How can a small helical protein hold on to a surface that is mostly nonpolar but edged with charge? The target here, a bacterial polyketide cyclase, offers a helix rich in alanine, leucine and valine beside a stretch of strand and loops, with arginines on both. The binder is a 74-residue miniprotein that meets this site with two helices. All structures and binding outcomes here come from computation, not measurement.

Target sequence: MSGRATVDISQRIMAPAGSVASYLSDFRNARNWMVGVEEIEDLGGDAYRLHLESPVGRLRPEARVVERSGGRIRWVYTSTVEGGGTVEVRPEGEGCCTVRYTGSFAPEGAVLRRAARLAGMERFARRNGERSLVRLKALMEAGRYR

Starting binder: HDDDDDDLDDEEFLEELRELLQEMKEELRERRRSGGSGEESELIQFLASGVADFVRRNFPDNPEVQELLAAFFA

Computed backbone of the complex, before any changes:
């Protein structure tokens, strides 16, 4: 009931874990795989502004990458909402891996948390996260070269 | 059932909707008076649009809903 959206989803990808991890380590690439992200501005210092578009409106949260190592990238939102996300890659044999996205975010304050709950923010985030991982799968499995 | 509403009956829901929209409008006014960032105003409007979408789907053609939403988005 908290008005906090939480997501914990996974996607198997038939591509080498190292290739997937390398792609994910550049947060700017998220414009190619995160659904709803039209652009990512590089603000320097591992800070970014995401341009999110949806049928119900536009948001431009800022995020900071706080961890980037070992097949894992983690960020926190520094504007608009409280929260963050993690994407990590687990090898599963030759040419195969599983990518896990975990995220949690909420607006500040009880009023906006009630609005977020009624608006279905968690369902929206979960659906978009699942679609994003499917897009990542398609990109990595298409054999992107050099 | 992933996305169940636990319920209010329709009359209680509409009362809670009115209160929520009034409080959201007060939050928007406060952010504007205090010189707050446009990003927070964007979030309030984004959430209000999401609430409006939910309510229009669940209470189509309800005049009270239409009036509440019109007052907020005026």

Each mutant is compared with the parent sequence, meaning the best design up to that point. Edits always refer to the binder.

## Mutant 1

Problem: True or false: the F46W, L47F, D53R mutant binds less tightly than the parent sequence.

Solution: True, predicted binding is far weaker. In the parent's second helix, Phe46 rests on the target's Val56, Gly57 and Leu59, Leu47 on its Pro107, Leu112, Ala115 and Ala116, and Asp53 on its Val56. The mutant has no reliable docked structure. Enlarging two adjacent packing residues may crowd the interface, though the charge reversal could also contribute.

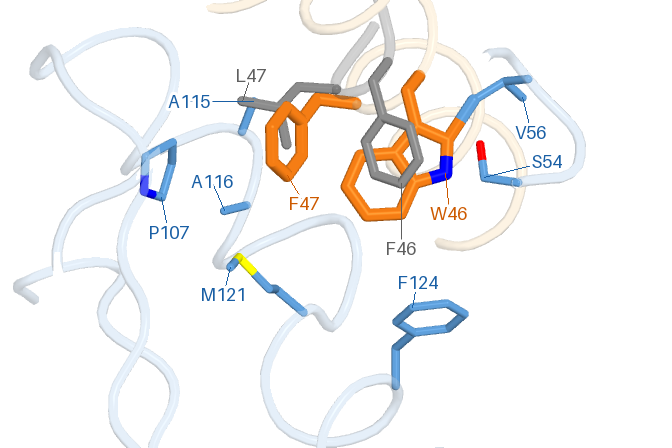
L47F and F46W near the target's Val56, Pro107, Ala115 and Ala116, with old side chains gray, new ones orange and target residues blue. Here and below, any dashes link polar atoms that lie close in one sampled model; only those that persist from model to model count as bonds in the text.

## Mutant 2

Problem: True or false: M24L, E39P and F46V make the binder weaker.

Solution: False; predicted binding barely shifts, and the parent stays. Val46 touches the same three target residues as Phe46, suggesting that the ring is dispensable. Leu24 keeps methionine's contact with the target's Ala115 and adds Val111. Pro39 gives up a hydrogen bond to the target's Ser79 but also removes a negative charge near its Glu62, so gains and losses may cancel.

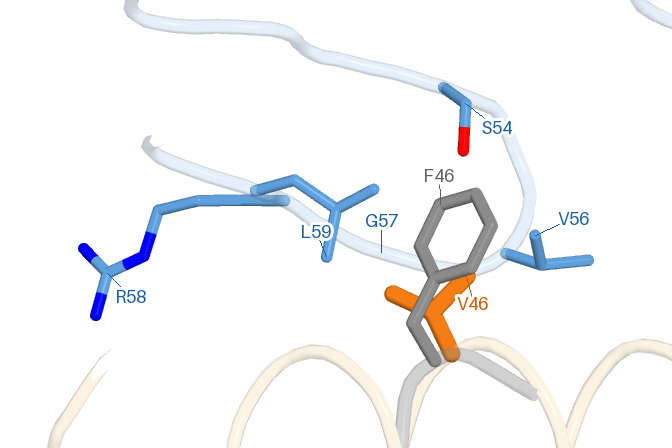
F46V beside the target's Val56, Gly57 and Leu59.

## Mutant 3

Problem: In the computational model, do D2N and E23K tighten or loosen the complex?

Solution: Neither; modelled binding is about the same, and the parent is kept. Loop position 2 makes no lasting target contact in either form. In the first helix, Lys23 loses glutamate's salt bridge to the target's Arg114 but still lies against its Val111. That salt bridge appears to be expendable here.

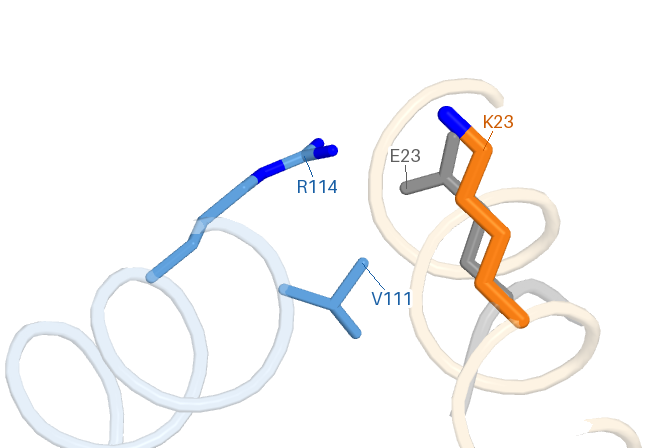
E23K with the target's Val111 and Arg114.

## Mutant 4

Problem: Should the combination E19K, E27F and V51A be avoided?

Solution: Yes, predicted binding drops sharply. The parent's Glu19 has no persistent target contact, Glu27 leans on the target's Val111, and Val51 sits against its Ala115, Leu118 and Ala119. The model cannot place the mutant with confidence. Alanine may leave that nonpolar patch underfilled, but the other edits are not cleared.

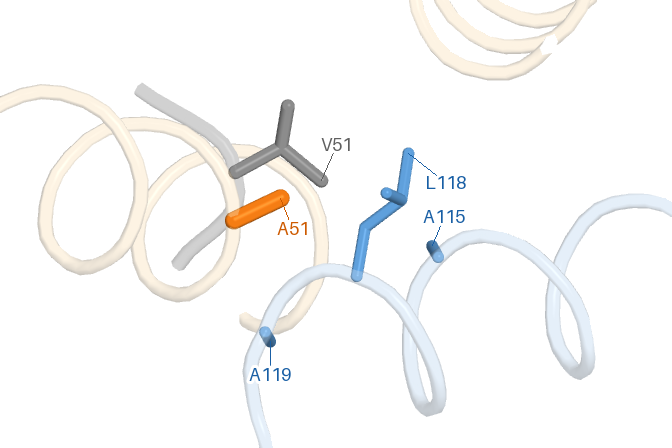
V51A facing the target's Ala115, Leu118 and Ala119.

## Mutant 5

Problem: What is the net effect on binding of E27Q and S49R?

Solution: A predicted net gain, and this becomes the parent sequence. Gln27 stays on the target's Val111. Arg49 stays on its Val56, though without serine's backbone hydrogen bond. The binder's Leu20 now also reaches the target's Val111, and Met24 its Leu112. Removing a charge beside nonpolar surface may help the first helix settle, but neither edit is tested alone.

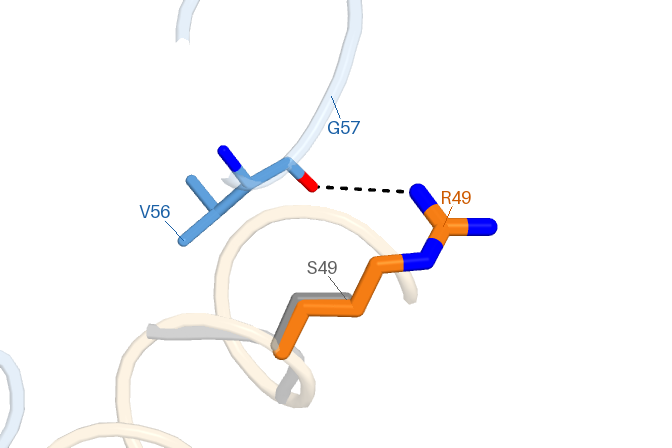
S49R next to the target's Val56 and Gly57.

## Mutant 6

Problem: True or false: the L20F, L43V mutant binds less tightly than the parent sequence.

Solution: True, it is predicted to bind much less tightly. In the parent, Leu20 meets the target's Val111, Arg114 and Ala115, while Leu43 meets its Leu59 and Thr80. No dependable complex emerges for the mutant. Phenylalanine may be too bulky against the target helix, or valine too short to reach the strand.

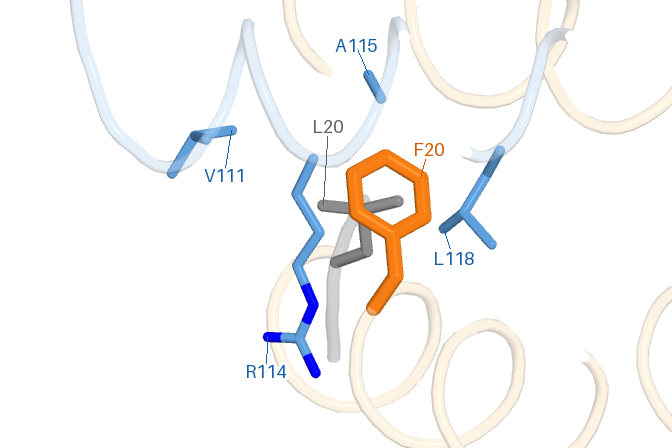
L20F among the target's Val111, Arg114, Ala115 and Leu118.

## Mutant 7

Problem: True or false: F46Y, R49K and V51A make the binder weaker.

Solution: True, it becomes far weaker in the prediction, and its placement is uncertain. The parent's Phe46 and Arg49 both touch the target's Val56, and Val51 touches its Ala115 and Leu118. Lysine preserves the charge, whereas tyrosine adds a hydroxyl and alanine removes nonpolar bulk. V51A recurs from mutant 4, which makes it a suspect without isolating it.

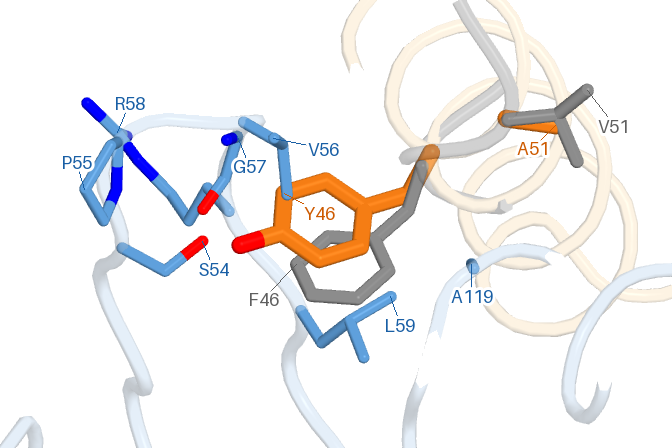
F46Y and V51A, overlaid on the parent's pose, near the target's Val56, Gly57, Leu59 and Ala119.

## Mutant 8

Problem: In the computational model, do L20V and F46V tighten or loosen the complex?

Solution: They loosen the modelled complex, so the parent stands. Val20 trades the target's Val111 for Leu118, and Val46 keeps the target's Val56, Gly57 and Leu59 but loses Ser54. The binder's Glu16 and Glu19 gain salt bridges to the target's Arg114, while Glu42 loses one to Arg60 and Gln27 leaves Val111. These mixed changes offer no clear explanation.

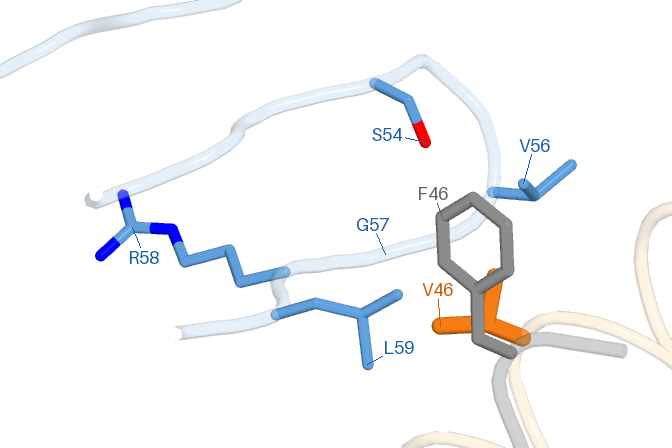
F46V against the target's Ser54, Val56, Gly57 and Leu59.

## Mutant 9

Problem: Should the pair L20F and D53Y be avoided?

Solution: Yes, computed binding falls steeply, leaving no trustworthy structure. The parent's Asp53 only grazes the target's Val56, whereas Leu20 lies against three residues of the target helix. Both mutants carrying L20F fare badly, suggesting that a ring fits poorly there, although each has a second edit.

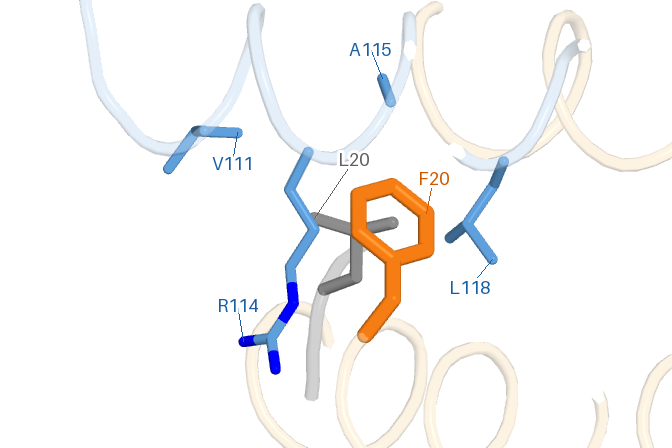
L20F beside the target's Val111, Arg114 and Ala115.

## Mutant 10

Problem: What is the net effect on binding of E23K, E42F and G50N?

Solution: A large predicted loss, with no convincing docked arrangement. The parent's Glu23 and Glu42 pair with the target's Arg114 and Arg60, respectively, and Gly50 brushes its Val56 and Ala119. E23K is tolerated in mutant 3, so suspicion shifts to losing both salt bridges at once, or to forcing new bulk into positions 42 and 50.

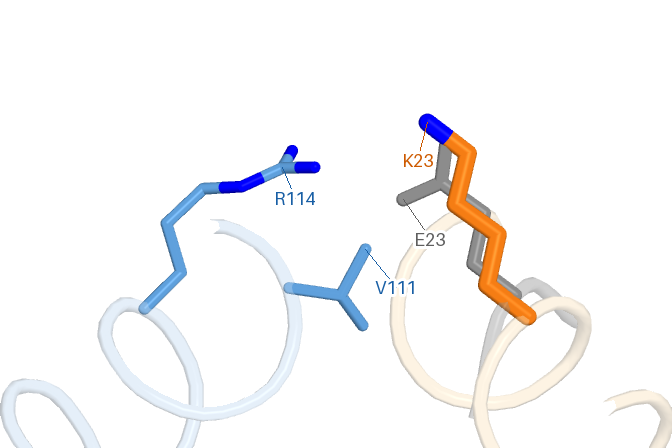
E23K, superimposed on the parent's pose, with the target's Val111 and Arg114.

## Mutant 11

Problem: True or false: the E39V, L43F, F46L mutant binds less tightly than the parent sequence.

Solution: True, by a wide predicted margin. Val39 touches the target's Arg60 but forfeits glutamate's salt bridge to the target's own Arg49 and hydrogen bond to its Ser79. Phe43 adds the target's Val81 and Pro107 to leucine's contacts, while the binder's Leu47 loses Pro107. Leu46 retains most of phenylalanine's partners. The added packing may not repay the lost polar contacts, or may displace its neighbours.

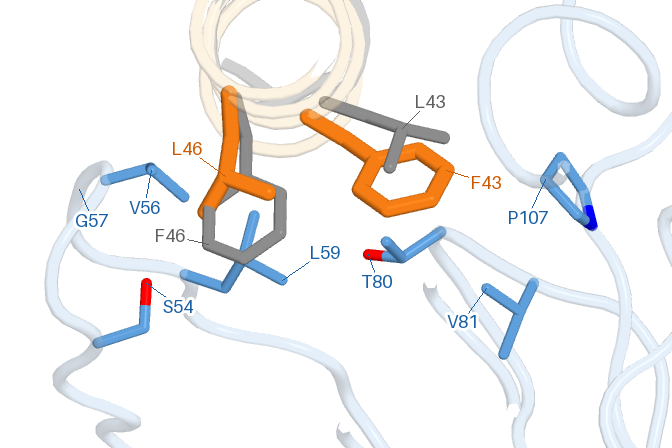
F46L and L43F with the target's Val56, Leu59, Thr80, Val81 and Pro107.

## Mutant 12

Problem: True or false: Q45L and F54V make the binder weaker.

Solution: False, it becomes a stronger predicted binder and the new parent sequence. Position 45 has no regular target contact before or after. Phe54 rests on the target's Leu118, whereas Val54 rests on its Ala119. The binder's Val51 also gains Ala119, Phe46 reaches the target's Met121, and Glu39 hydrogen-bonds to its Arg60 backbone, though Glu42 loses its salt bridge. The smaller valine may let the second helix seat better, but Leu45 could help by favoring helical structure.

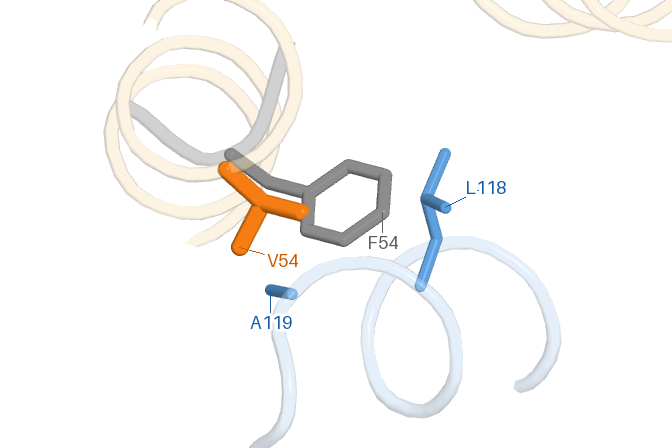
F54V near the target's Leu118 and Ala119.

## Mutant 13

Problem: In the computational model, do E16R, F46M and V51Q tighten or loosen the complex?

Solution: They loosen the modelled complex greatly, and its geometry becomes unreliable. The parent's Glu16 makes no consistent target contact, but Phe46 and Val51 both cover nonpolar surface. Glutamine would bring a polar amide to the target's Ala115, Leu118 and Ala119, a plausible cost. Flexible Met46 and positive Arg16 may share the blame.

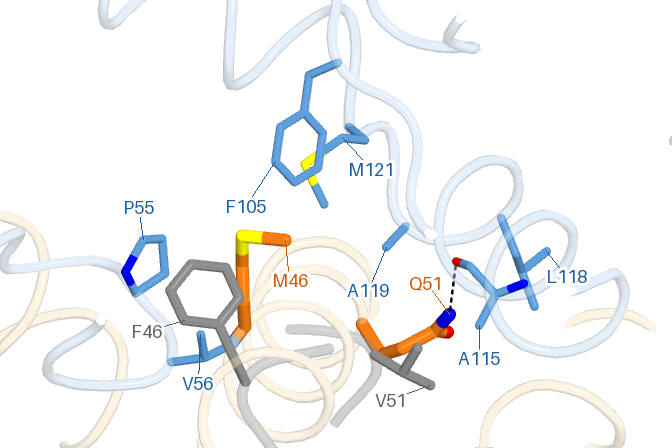
F46M and V51Q amid the target's Val56, Ala115, Leu118, Ala119 and Met121.

## Mutant 14

Problem: Should the combination L20V, F46V and V51I be avoided?

Solution: No, it boosts predicted binding and becomes the parent sequence. Ile51 keeps valine's contacts with the target's Ala115, Leu118 and Ala119, using one more carbon. Val20 again swaps the target's Val111 for Leu118, and Val46 holds its Val56, Gly57 and Leu59 while releasing Met121. The binder's Glu19 gains a salt bridge to the target's Arg114.

The same two valines lower predicted binding in mutant 8. The difference may come from Ile51 filling its patch better, from the inherited Q45L and F54V, or from both.

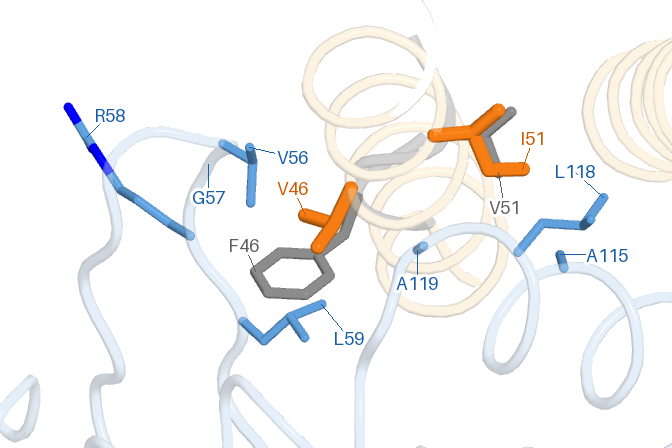
F46V and V51I with the target's Val56, Gly57, Leu59, Ala115, Leu118 and Ala119.

## Mutant 15

Problem: What is the net effect on binding of H1S and F13Y?

Solution: Essentially no net effect is predicted, so the parent remains. Position 1 forms no stable target contact either way. Tyr13 lies on the target's Leu118 just as Phe13 does, and its hydroxyl finds no new target partner.

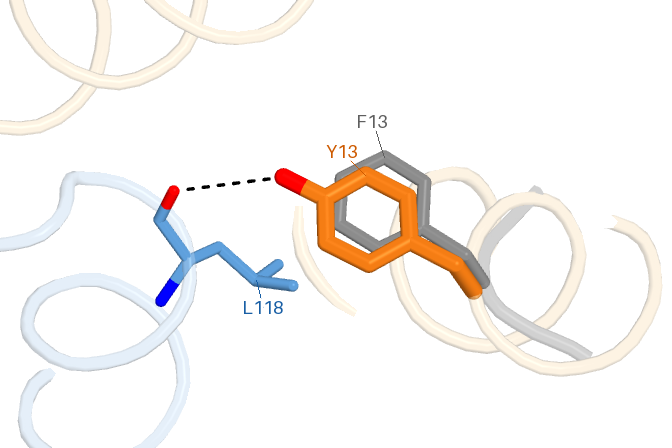
F13Y beside the target's Leu118.

## Mutant 16

Problem: True or false: the E39Y, L47W mutant binds less tightly than the parent sequence.

Solution: True, predicted binding is much weaker. Tyr39 keeps a hydrogen bond to the target's Thr80 but loses glutamate's bond to the Arg60 backbone and its packing. Trp47 gains the target's Val56, Pro107 and Met121 and loses Ala115. Meanwhile the binder's Leu43, Ile44 and Val46 lose the target's Leu59, Leu112 and Gly57, respectively. The large ring may prop the second helix away.

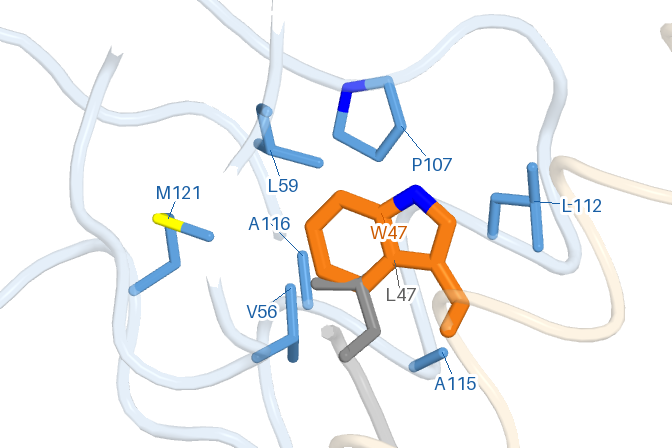
L47W among the target's Val56, Pro107, Leu112, Ala115, Ala116 and Met121.

## Mutant 17

Problem: True or false: E23W and I51V make the binder weaker.

Solution: True, it is predicted to become weaker, and the parent is retained. Trp23 keeps the target's Val111 and adds Leu112, but loses the salt bridge to Arg114. Val51 touches the same residues as isoleucine, with less bulk. Since mutant 3 tolerates losing that bridge, looser filling at 51 or tryptophan's size seems the likelier cause.

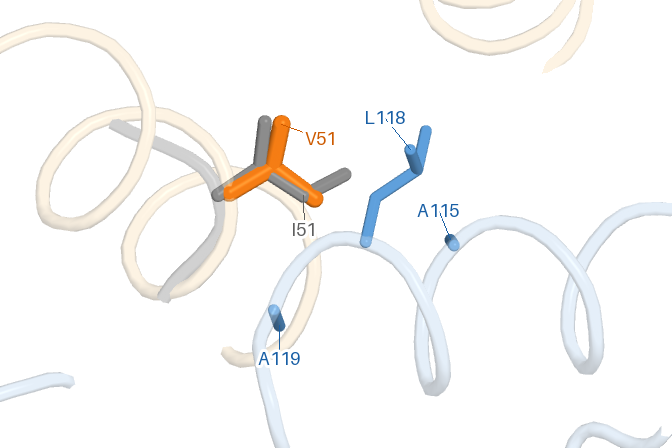
I51V against the target's Ala115, Leu118 and Ala119.

## What the target wants

The best design is mutant 14, which carries L20V, E27Q, Q45L, F46V, S49R, V51I and F54V. It has a confidently modelled interface and is predicted to bind far better than the starting binder.

Final sequence: HDDDDDDLDDEEFLEELREVLQEMKEQLRERRRSGGSGEESELILVLARGIADVVRRNFPDNPEVQELLAAFFA

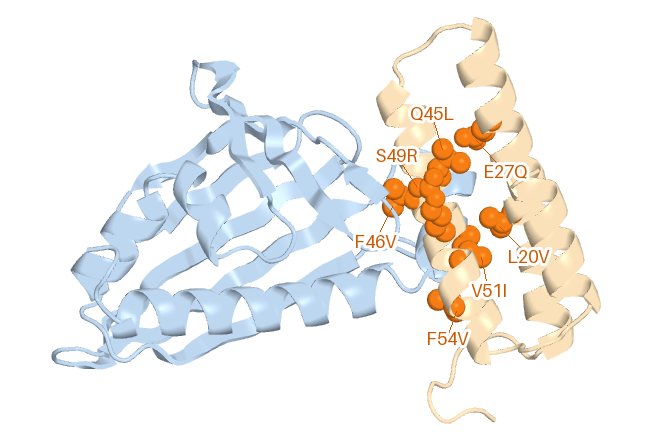
The whole final complex, with the target pale blue, the binder pale orange and side chains that differ from the start as orange spheres.

The predictions favor an interface carried by aliphatic side chains on the binder's second helix. Leu43 and Val46 cover the target's surface around Leu59, while Ile44, Leu47, Ile51 and Val54 follow its helix from Leu112 to Ala119. On the binder's first helix, Phe13, Val20, Met24 and neutral Gln27 add packing against that same target helix.

Polar residues suit the edges. The binder's Glu16, Glu19 and Glu23 pair with the target's Arg114, though the Glu23 bridge seems optional. The binder's Glu39 hydrogen-bonds to the target's Thr80 and Arg60 backbone, and the binder's Arg49 to the Val56 backbone.

The predictions disfavor mutants with aromatic rings at binder positions 20, 43 or 47, tryptophan or tyrosine at 46, and alanine or glutamine at 51. These lessons all come from combined edits, and the valines at 20 and 46 show that the same pair can fare differently as its neighbours change.